# Shaping a nanobody against a Bacillota metallopeptidase family protein

Our target is a metallopeptidase family protein from an unclassified member of the Bacillota, possibly just one domain of it. The site we will look at spans helices, a short strand and neighbouring loops.

Target sequence: MKIDEFSDYVVYVSEKEIPPILLRDLNMGIHVSPKRLEDNEEKDYYIMGEYIQDELGNQVVLYYGSFQYFLEDEPLNIWHKEIMDTIKHELIHHIEAMAGQEDLSFQEDIEVLNRKKSKQKKSRN

Starting nanobody: QVQLQESGGGLVQPGGSLRLSCAASGTSIRRNAMGWYRQAPGKERELVASINNLGIANYAESVEGRFTISRDNVKNTLYLQMNSLKPEDTAMYYCRDYMYDSWGQGTQVTVSS

Structure prediction before any mutation:
């Protein structure tokens, strides 16, 4: 899958498959980075997506380079499934952050979540 | 290679309006998260407005209600409509594409009587 096709499918999922209430307060939305992101702590594990709170706001990032490395020649239905699963995983972290905001200040939540609690690990077997 | 070219800056009186354009090449900006930043002399670069992959906009408090971010997917161009301009809006304005982490070279906006 090429990056433009990947990005179009991410938009399709966001508009058609995700209930709008789950995207509330996700002001930067779900966007695509071309990077392949290796996990700092474990070699040969690649981060597929992240939930990030920072000065730009709340966002989900999908790392196309990690998808391409892991999935390469897999059929489109496998790519679509992995994209959807990654988005759902990262949205769980968004929901958790919104539910916990009453206990922490919004600024403190941003700093805590920048530790990338939503990392997703993959390996080729 | 992704390239971003800003235009539409200039000199304007307080209360005036400008529309900034950011023409993109080397990628389609359809559904990209994008933003406008500004930097005044002696200050740090700050976010002015952003638009996400769903077309939802976010604004800095200092510009909310006066500025509008939008895009034209046919022209592959991001816009910033700036109304009710104030001297404090004087800055170099930059376009950013978050997908490729690309920046334009900027366009100057000067609000002066």
């Amino acid at each position: 899958m090429k990056i433009d096709e990947f990005s179009d499918y991410v938009v399709y999922v966001s508009e058609k498959e995700i209930p709008p209430i789950l995207l509330r307060d996700l002001n930067m939305g779900i966007h695509v980075s071309p990077k392949r992101l290796e996990d700092n702590e474990e070699k040969d594990y690649y981060i597929m997506g992240e939930y990030i709170q920072d000065e730009l706001g709340n966002q989900v990032v999908l790392y196309y380079g990690s998808f391409q490395y892991f999935l390469e020649d897999e059929p489109l239905n496998i790519w679509h499934k992995e994209i959807m699963d990654t988005i759902k995983h990262e949205l769980i972290h968004h929901i958790e952050a919104m539910a916990g905001q009453e206990d922490l200040s919004f600024q403190e939540d941003i700093e805590v979540l920048n530790r990338k609690k939503s990392k997703q690990k993959k390996s080729r077997n | 290679q992704v390239q971003l070219q800003e235009s539409g800056g200039g000199l304007v009186q307080p209360g005036g309006s400008l529309r900034l354009s950011c023409a993109a090449s080397g990628t389609s900006i359809r559904r990209n998260a994008m933003g406008w930043y500004r930097q005044a002399p002696g200050k740090e670069r700050e976010l002015v407005a952003s638009i996400n992959n769903l077309g939802i906009a976010n604004y800095a408090e200092s510009v909310e209600g006066r500025f509008t971010i939008s895009r034209d997917n046919v022209k592959n161009t991001l816009y910033l409509q700036m109304n009710s301009l104030k001297p404090e809006d004087t800055a170099m304005y930059y376009c950013r594409d978050y997908m490729y982490d690309s920046w334009g070279q900027g366009t100057q906006v000067t609000v002066s009587s």

We number residues sequentially along each chain, without an antibody numbering scheme. Every structure and binding outcome here is computed, and none has been tested experimentally. Each variant is compared with the parent, the best design so far. The starting nanobody has no reliably predicted binding position.

## 1. A33S

We begin in CDR1, where the binder's Ala33 has no dependable contacts and A33S adds a hydroxyl. When binding is modelled, the replacement hurts it. The nanobody still finds no settled position, so contacts cannot tell us why.

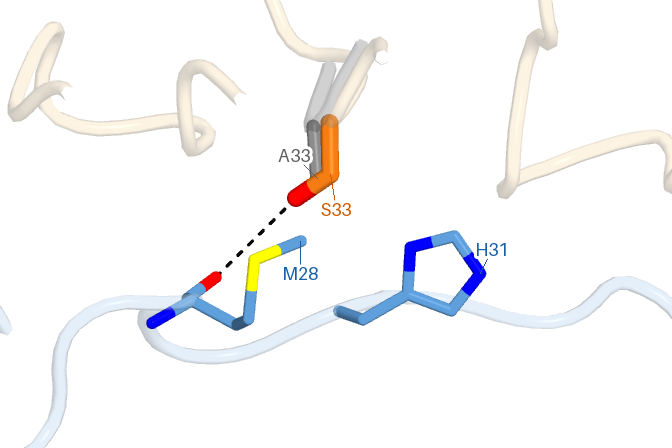
A33S near target Met28 and His31, with the old side chain gray, the new one orange and target residues blue. The close-ups each come from a single predicted structure, whose polar contacts are dashed; some don't hold up in repeat predictions, and the text doesn't count them.

## 2. L54Y and Y98E

Next come Leu54 in CDR2 and Tyr98 in CDR3, neither with an established partner. Swap in L54Y and Y98E, and we get a weaker predicted binder. Its placement remains uncertain, and we cannot separate the two replacements.

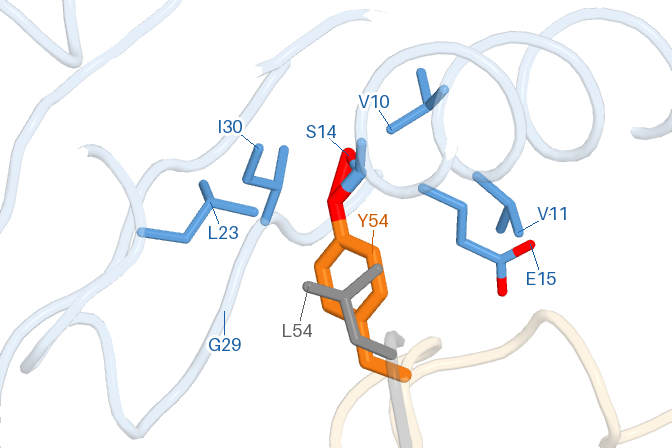
L54Y beside target Val11, Ser14, Glu15 and Leu23.

## 3. N52F

Asn52, in CDR2, also lacks defined contacts. N52F probably improves binding greatly, according to the prediction. The nanobody now docks convincingly, with Phe52 against target Met28 and Gly29. Glycine leaves the backbone accessible, which plausibly suits a flat ring. This variant becomes the parent.

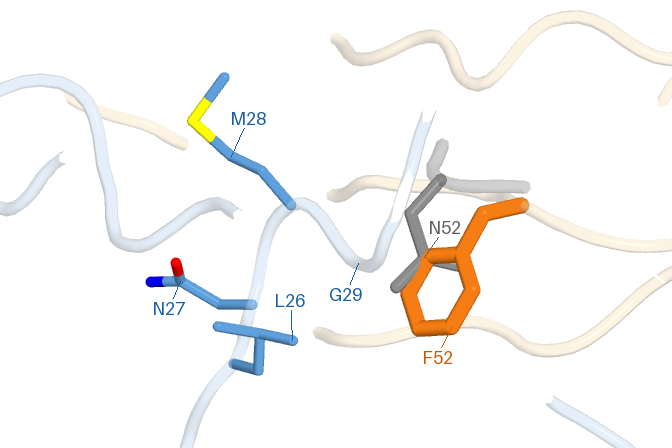
N52F beside target Leu26, Asn27, Met28 and Gly29.

## 4. N53F

Now try the same replacement next door, where the binder's Asn53 rests against target Val11 and Glu15. The predicted verdict on N53F: binding is much worse. Phe53 keeps Val11 but loses Glu15. The ring may be too bulky beside this helix.

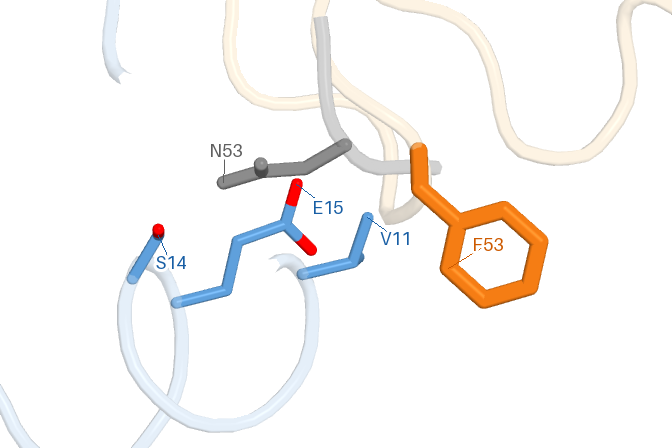
N53F beside target Val11, Ser14 and Glu15.

## 5. I56Y and Y100L

In CDR2, Ile56 grazes target Glu15, while in CDR3, Tyr100 lies against target Pro34. The variant with I56Y and Y100L is predicted to bind far worse. It no longer docks reliably. Losing a ring against proline could matter, but so could the added bulk at position 56.

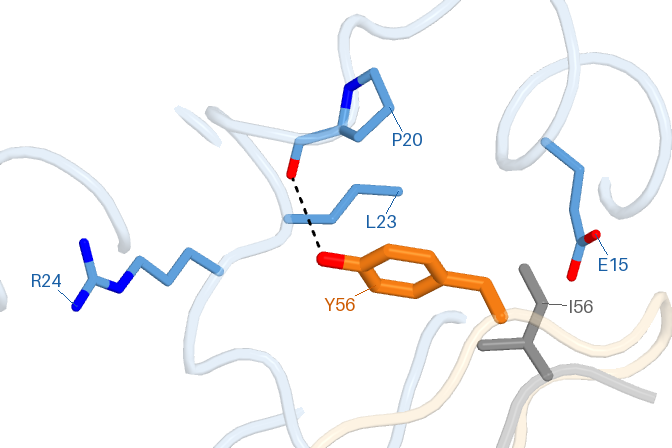
I56Y near target Glu15, Pro20, Leu23 and Arg24.

## 6. R96F and M99V

Both replacements are in CDR3. Arg96 brushes target Met28 and Leu56, and Met99 nestles against target Ile3 and Val32. Modelled together, R96F and M99V hurt binding badly, and the docking becomes uncertain. Valine may lack methionine's reach, though the ring at 96 could equally be responsible.

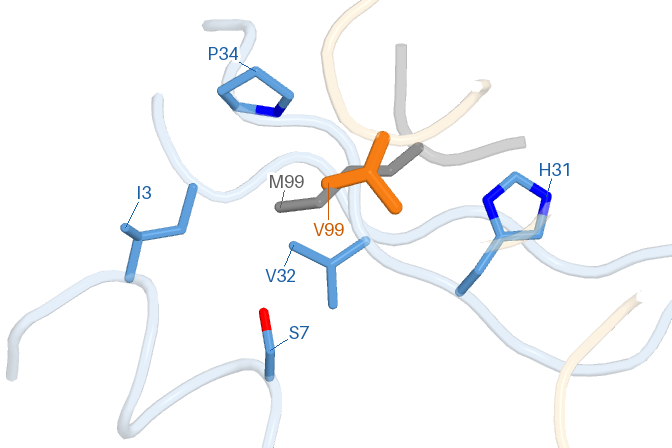
M99V near target Ile3, Val32 and Pro34.

## 7. S50Y and F52L

Back in CDR2, Ser50 hydrogen-bonds to the backbone of target Asn27, and Phe52 covers target Met28 and Gly29. Put in S50Y and F52L, and the expected result is a much weaker binder with no settled position. Tyrosine may crowd a close backbone approach, or leucine may stand in poorly for the ring.

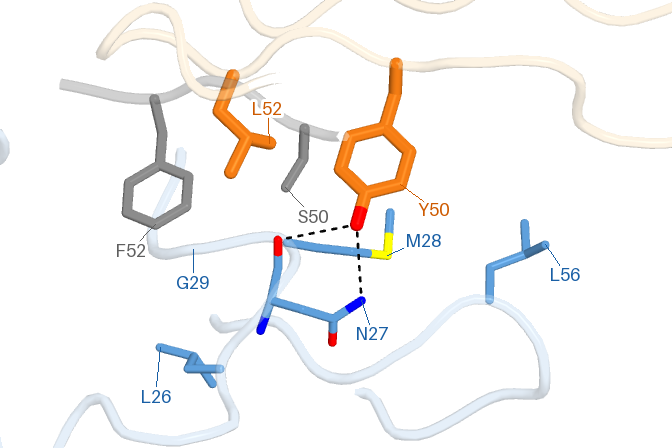
S50Y and F52L near target Asn27, Met28 and Gly29.

## 8. F52Q

What about a polar side chain where Phe52 meets target Met28 and Gly29? In the model, F52Q probably makes little difference to binding. Gln52 keeps Gly29 and hydrogen-bonds to the backbone of target Ile30, while the binder's Asn53 and Leu54 lose contacts with target Glu15. The new bond may offset these losses, so a ring is apparently not essential. We keep Phe52.

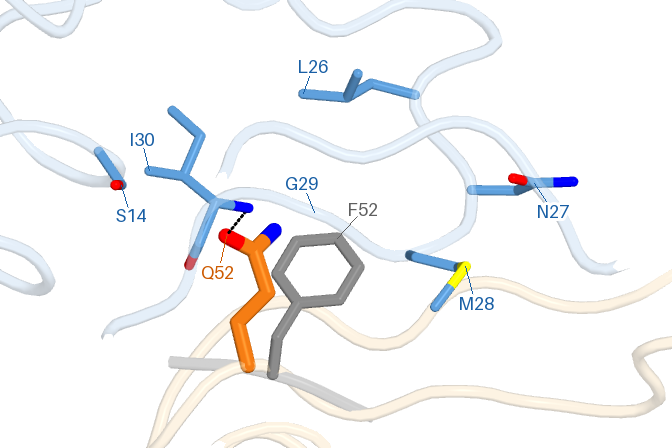
F52Q near target Met28, Gly29 and Ile30.

## 9. Y100E

Here a single replacement puts an acid where Tyr100 touches target Pro34. For Y100E, the computed verdict is sharply worsened binding. No dependable docking survives. Aromatic faces often stack well on proline, and glutamate presumably offers no equivalent.

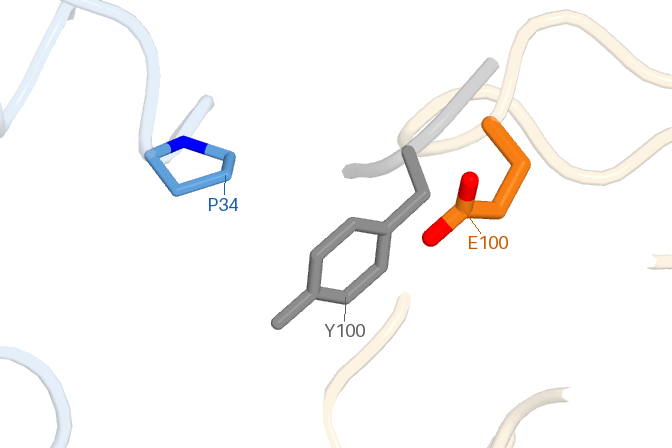
Y100E beside target Pro34.

## 10. N58Y

At the end of CDR2, Asn58 sits against target Asn27. The N58Y variant is predicted to bind far better. Tyr58 touches the same residue, perhaps with a broader surface. The binder's Glu44 also stops lying close to target Glu55, which may relieve repulsion between the acids. This becomes the parent.

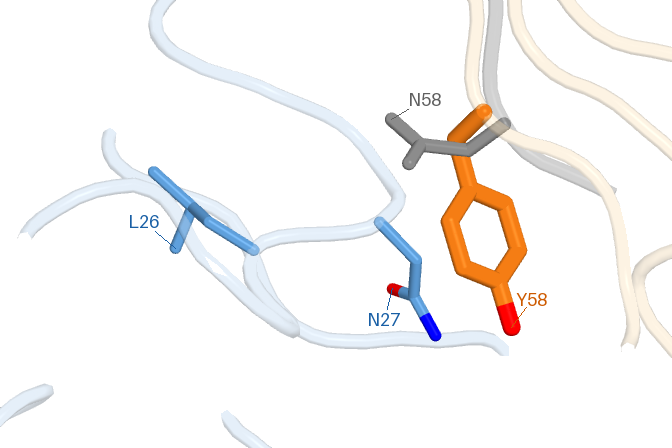
N58Y beside target Leu26 and Asn27.

## 11. Y58V

We stay with Tyr58, which lies on target Asn27, and make it smaller. Evaluated computationally, Y58V hurts binding. Val58 still reaches Asn27, and the binder's Leu54 gains target Glu15. However, CDR1 loses Arg31's hydrogen bond to the target's Asp4 backbone and Ala33's contact with target His31. The larger ring may hold the whole nanobody in a better orientation.

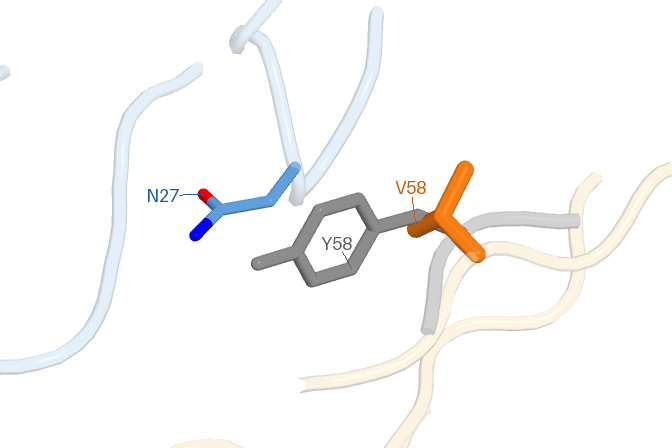
Y58V beside target Asn27.

## 12. A33G and L54W

The binder's Ala33 touches target His31, and its Leu54 touches target Val11. Introduce A33G and L54W, and we end up with a stronger predicted binder, our new parent.

Gly33 makes no steady contact, but Trp54 spreads across target Ser14, Glu15, Leu23, Gly29 and Ile30. The binder's Asn53 gains a hydrogen bond to the Ile30 backbone, and framework Trp103 reaches target Leu56, although Arg31 loses its bond to the Asp4 backbone. Filling the space between helix and strand is an appealing explanation, but neither replacement is tested alone.

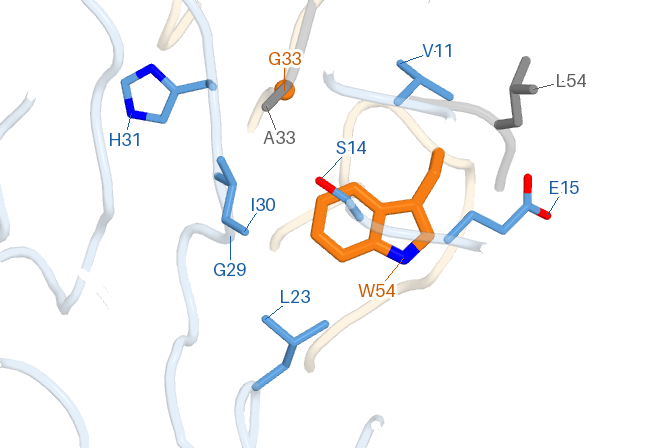
L54W and A33G near target Ser14, Glu15, Leu23, Ile30 and His31.

## 13. M99P

In this parent, CDR3's Met99 leans on target Ile3, Val32 and Pro34. The prediction is that M99P probably impairs binding. Pro99 only skims the target from His31 to Pro34 and misses Ile3. A short, rigid residue seems unable to fill this hydrophobic patch.

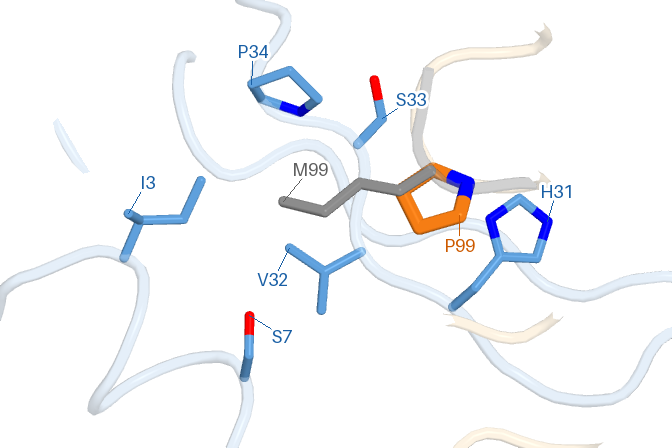
M99P near target Ile3, His31, Val32 and Pro34.

## 14. S50K and R96Y

Ser50 still bonds to the target's Asn27 backbone, and Arg96 lightly touches target Met28 and Leu56. With S50K and R96Y, the modelled verdict is much poorer binding, and the placement becomes unreliable. Lysine may not fit where serine does, but we cannot exclude the ring at 96.

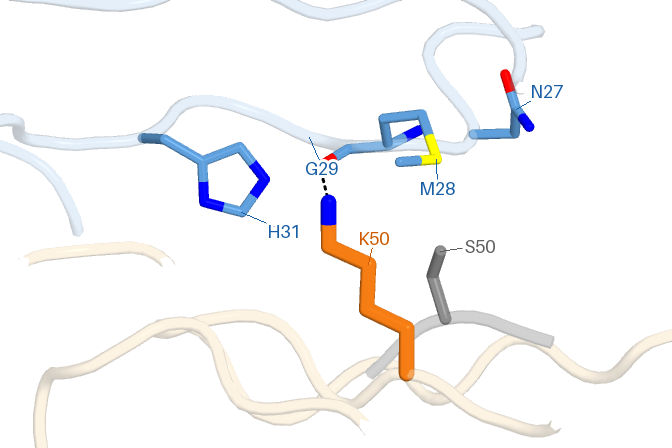
S50K near target Asn27, Met28, Gly29 and His31.

## 15. Y100V

We return to Tyr100 on target Pro34, this time with a small hydrophobic replacement. The Y100V variant is expected to bind far worse. Val100 holds no steady contact, and neighbouring Met99 loses target Ile3 and Pro34. Tyrosine may therefore support this whole stretch of CDR3.

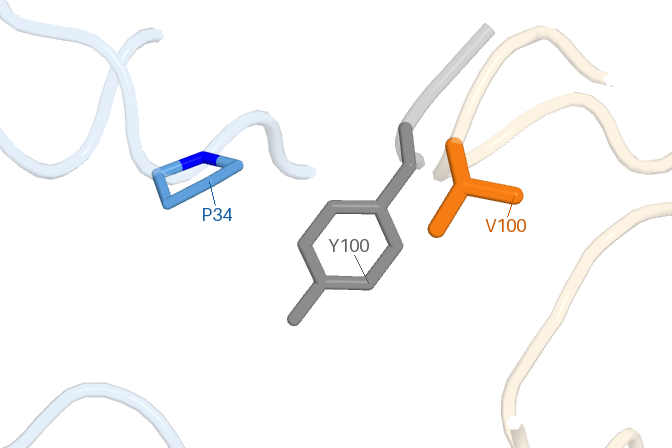
Y100V beside target Pro34.

## 16. Y100R

Now we put a long, positive side chain where Tyr100 meets target Pro34. When Y100R is modelled, binding suffers heavily. Arg100 finds no lasting partner, and the binder's Met99 again loses Pro34. With glutamate, valine and arginine all falling short, the aromatic face looks like the important feature.

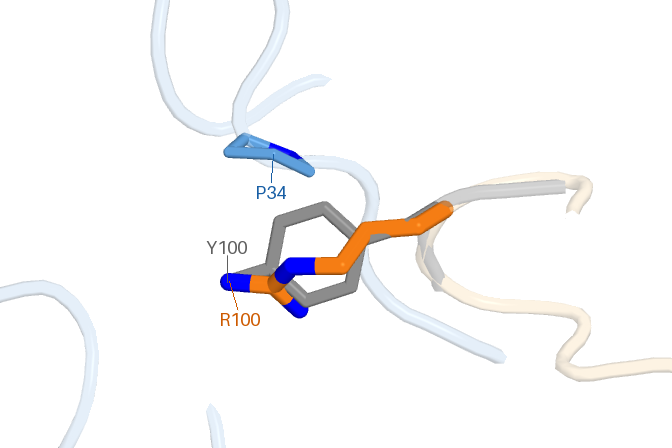
Y100R beside target Pro34.

## 17. N53T and R96Y

Asn53 touches target Val11 and bonds to the target's Ile30 backbone, while Arg96 grazes target Met28 and Leu56. Swap in N53T and R96Y, and the binder is predicted to be far weaker, without a dependable position. Every variant with a ring at 96 has fared this way, but each carries another replacement, so that remains a suspicion.

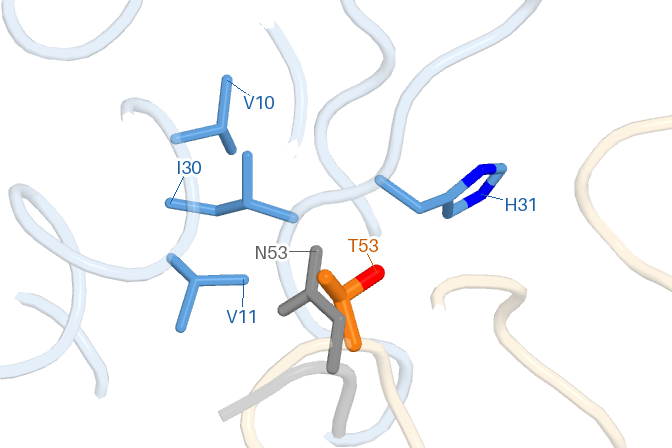
N53T near target Val10, Val11, Ile30 and His31.

## 18. N53L

Here Asn53, with its Val11 contact and Ile30 backbone bond, changes alone. By the prediction, N53L probably leaves binding about where it is. Leu53 gives up the bond but touches both target Val10 and Val11, while the binder's Arg31 loses contact with target Asp8. Hydrophobic contact seems to compensate, in a side chain smaller than phenylalanine. We keep Asn53.

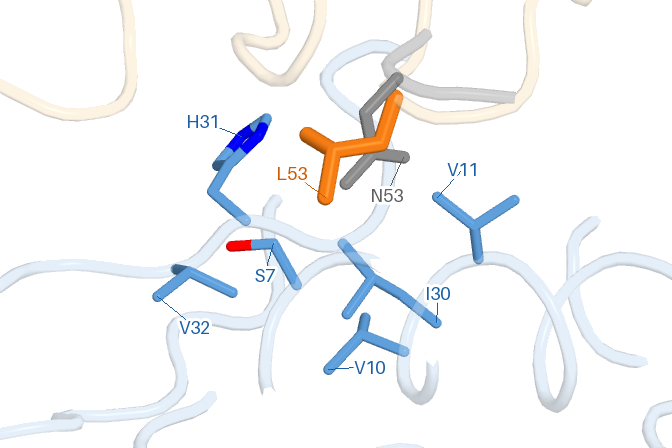
N53L near target Val10, Val11 and Ile30.

## 19. Y98Q

In CDR3, Tyr98 lies against target Met28 and His31, and also makes a backbone hydrogen bond with His31. The computed verdict on Y98Q: binding worsens greatly. The nanobody no longer docks convincingly. Glutamine could in principle keep a backbone bond, so the missing ring is the likelier cause.

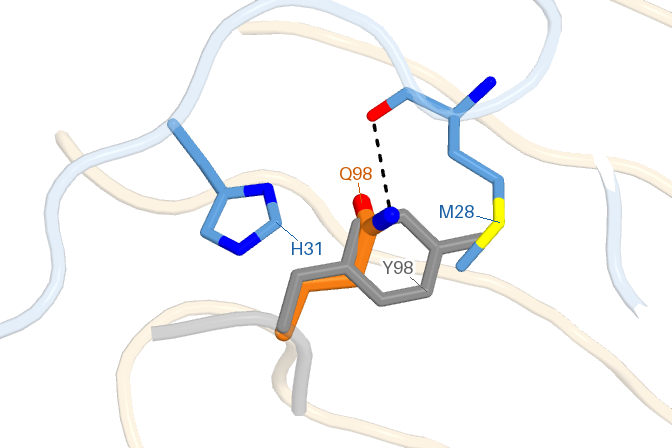
Y98Q beside target Met28 and His31.

## What this target wants

The best design is variant 12, carrying A33G, N52F, L54W and N58Y. Its predicted binding is far better than the starting nanobody's, and its interface is modelled with confidence.

Final nanobody: QVQLQESGGGLVQPGGSLRLSCAASGTSIRRNGMGWYRQAPGKERELVASIFNWGIAYYAESVEGRFTISRDNVKNTLYLQMNSLKPEDTAMYYCRDYMYDSWGQGTQVTVSS

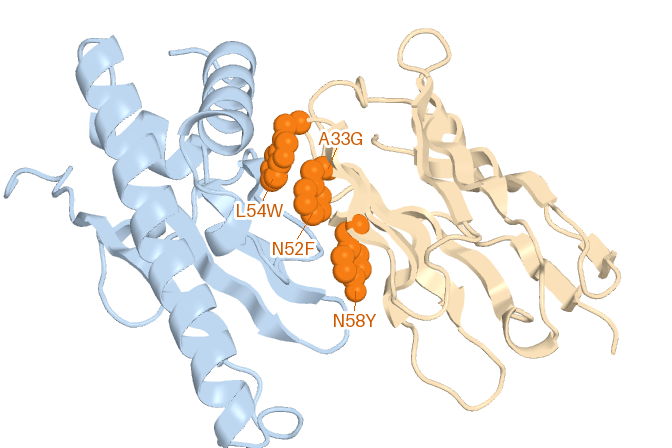
The final complex, with the target pale blue, the binder pale orange and side chains that differ from the start as orange spheres.

In CDR2, the predictions favor broad side chains over the target's loop and strand: Phe52 on Asn27 through Gly29, Tyr58 on Asn27, and Trp54, paired with Gly33, reaching between the helix and Ile30. Glutamine is a comparable option at 52. Position 53 suits a medium-sized residue, either asparagine for the backbone bond or leucine for the target's valines.

In CDR3, they favor Tyr98 against target Met28 and His31, a long hydrophobic Met99 against Ile3 and Val32, and Tyr100 on Pro34. Around these, the binder's Arg31 forms salt bridges with target Asp4 and Asp8. Framework Tyr37, Arg45 and Trp103 gather around target Leu56, and framework Leu47 meets Asn27. These surrounding positions are never varied.

The predictions argue against removing the rings at 98 and 100, shrinking 58 to valine, or placing phenylalanine at 53 or proline at 99. More tentatively, since the evidence comes from paired replacements, they favor keeping Ser50 small for its backbone bond and avoiding a ring at 96.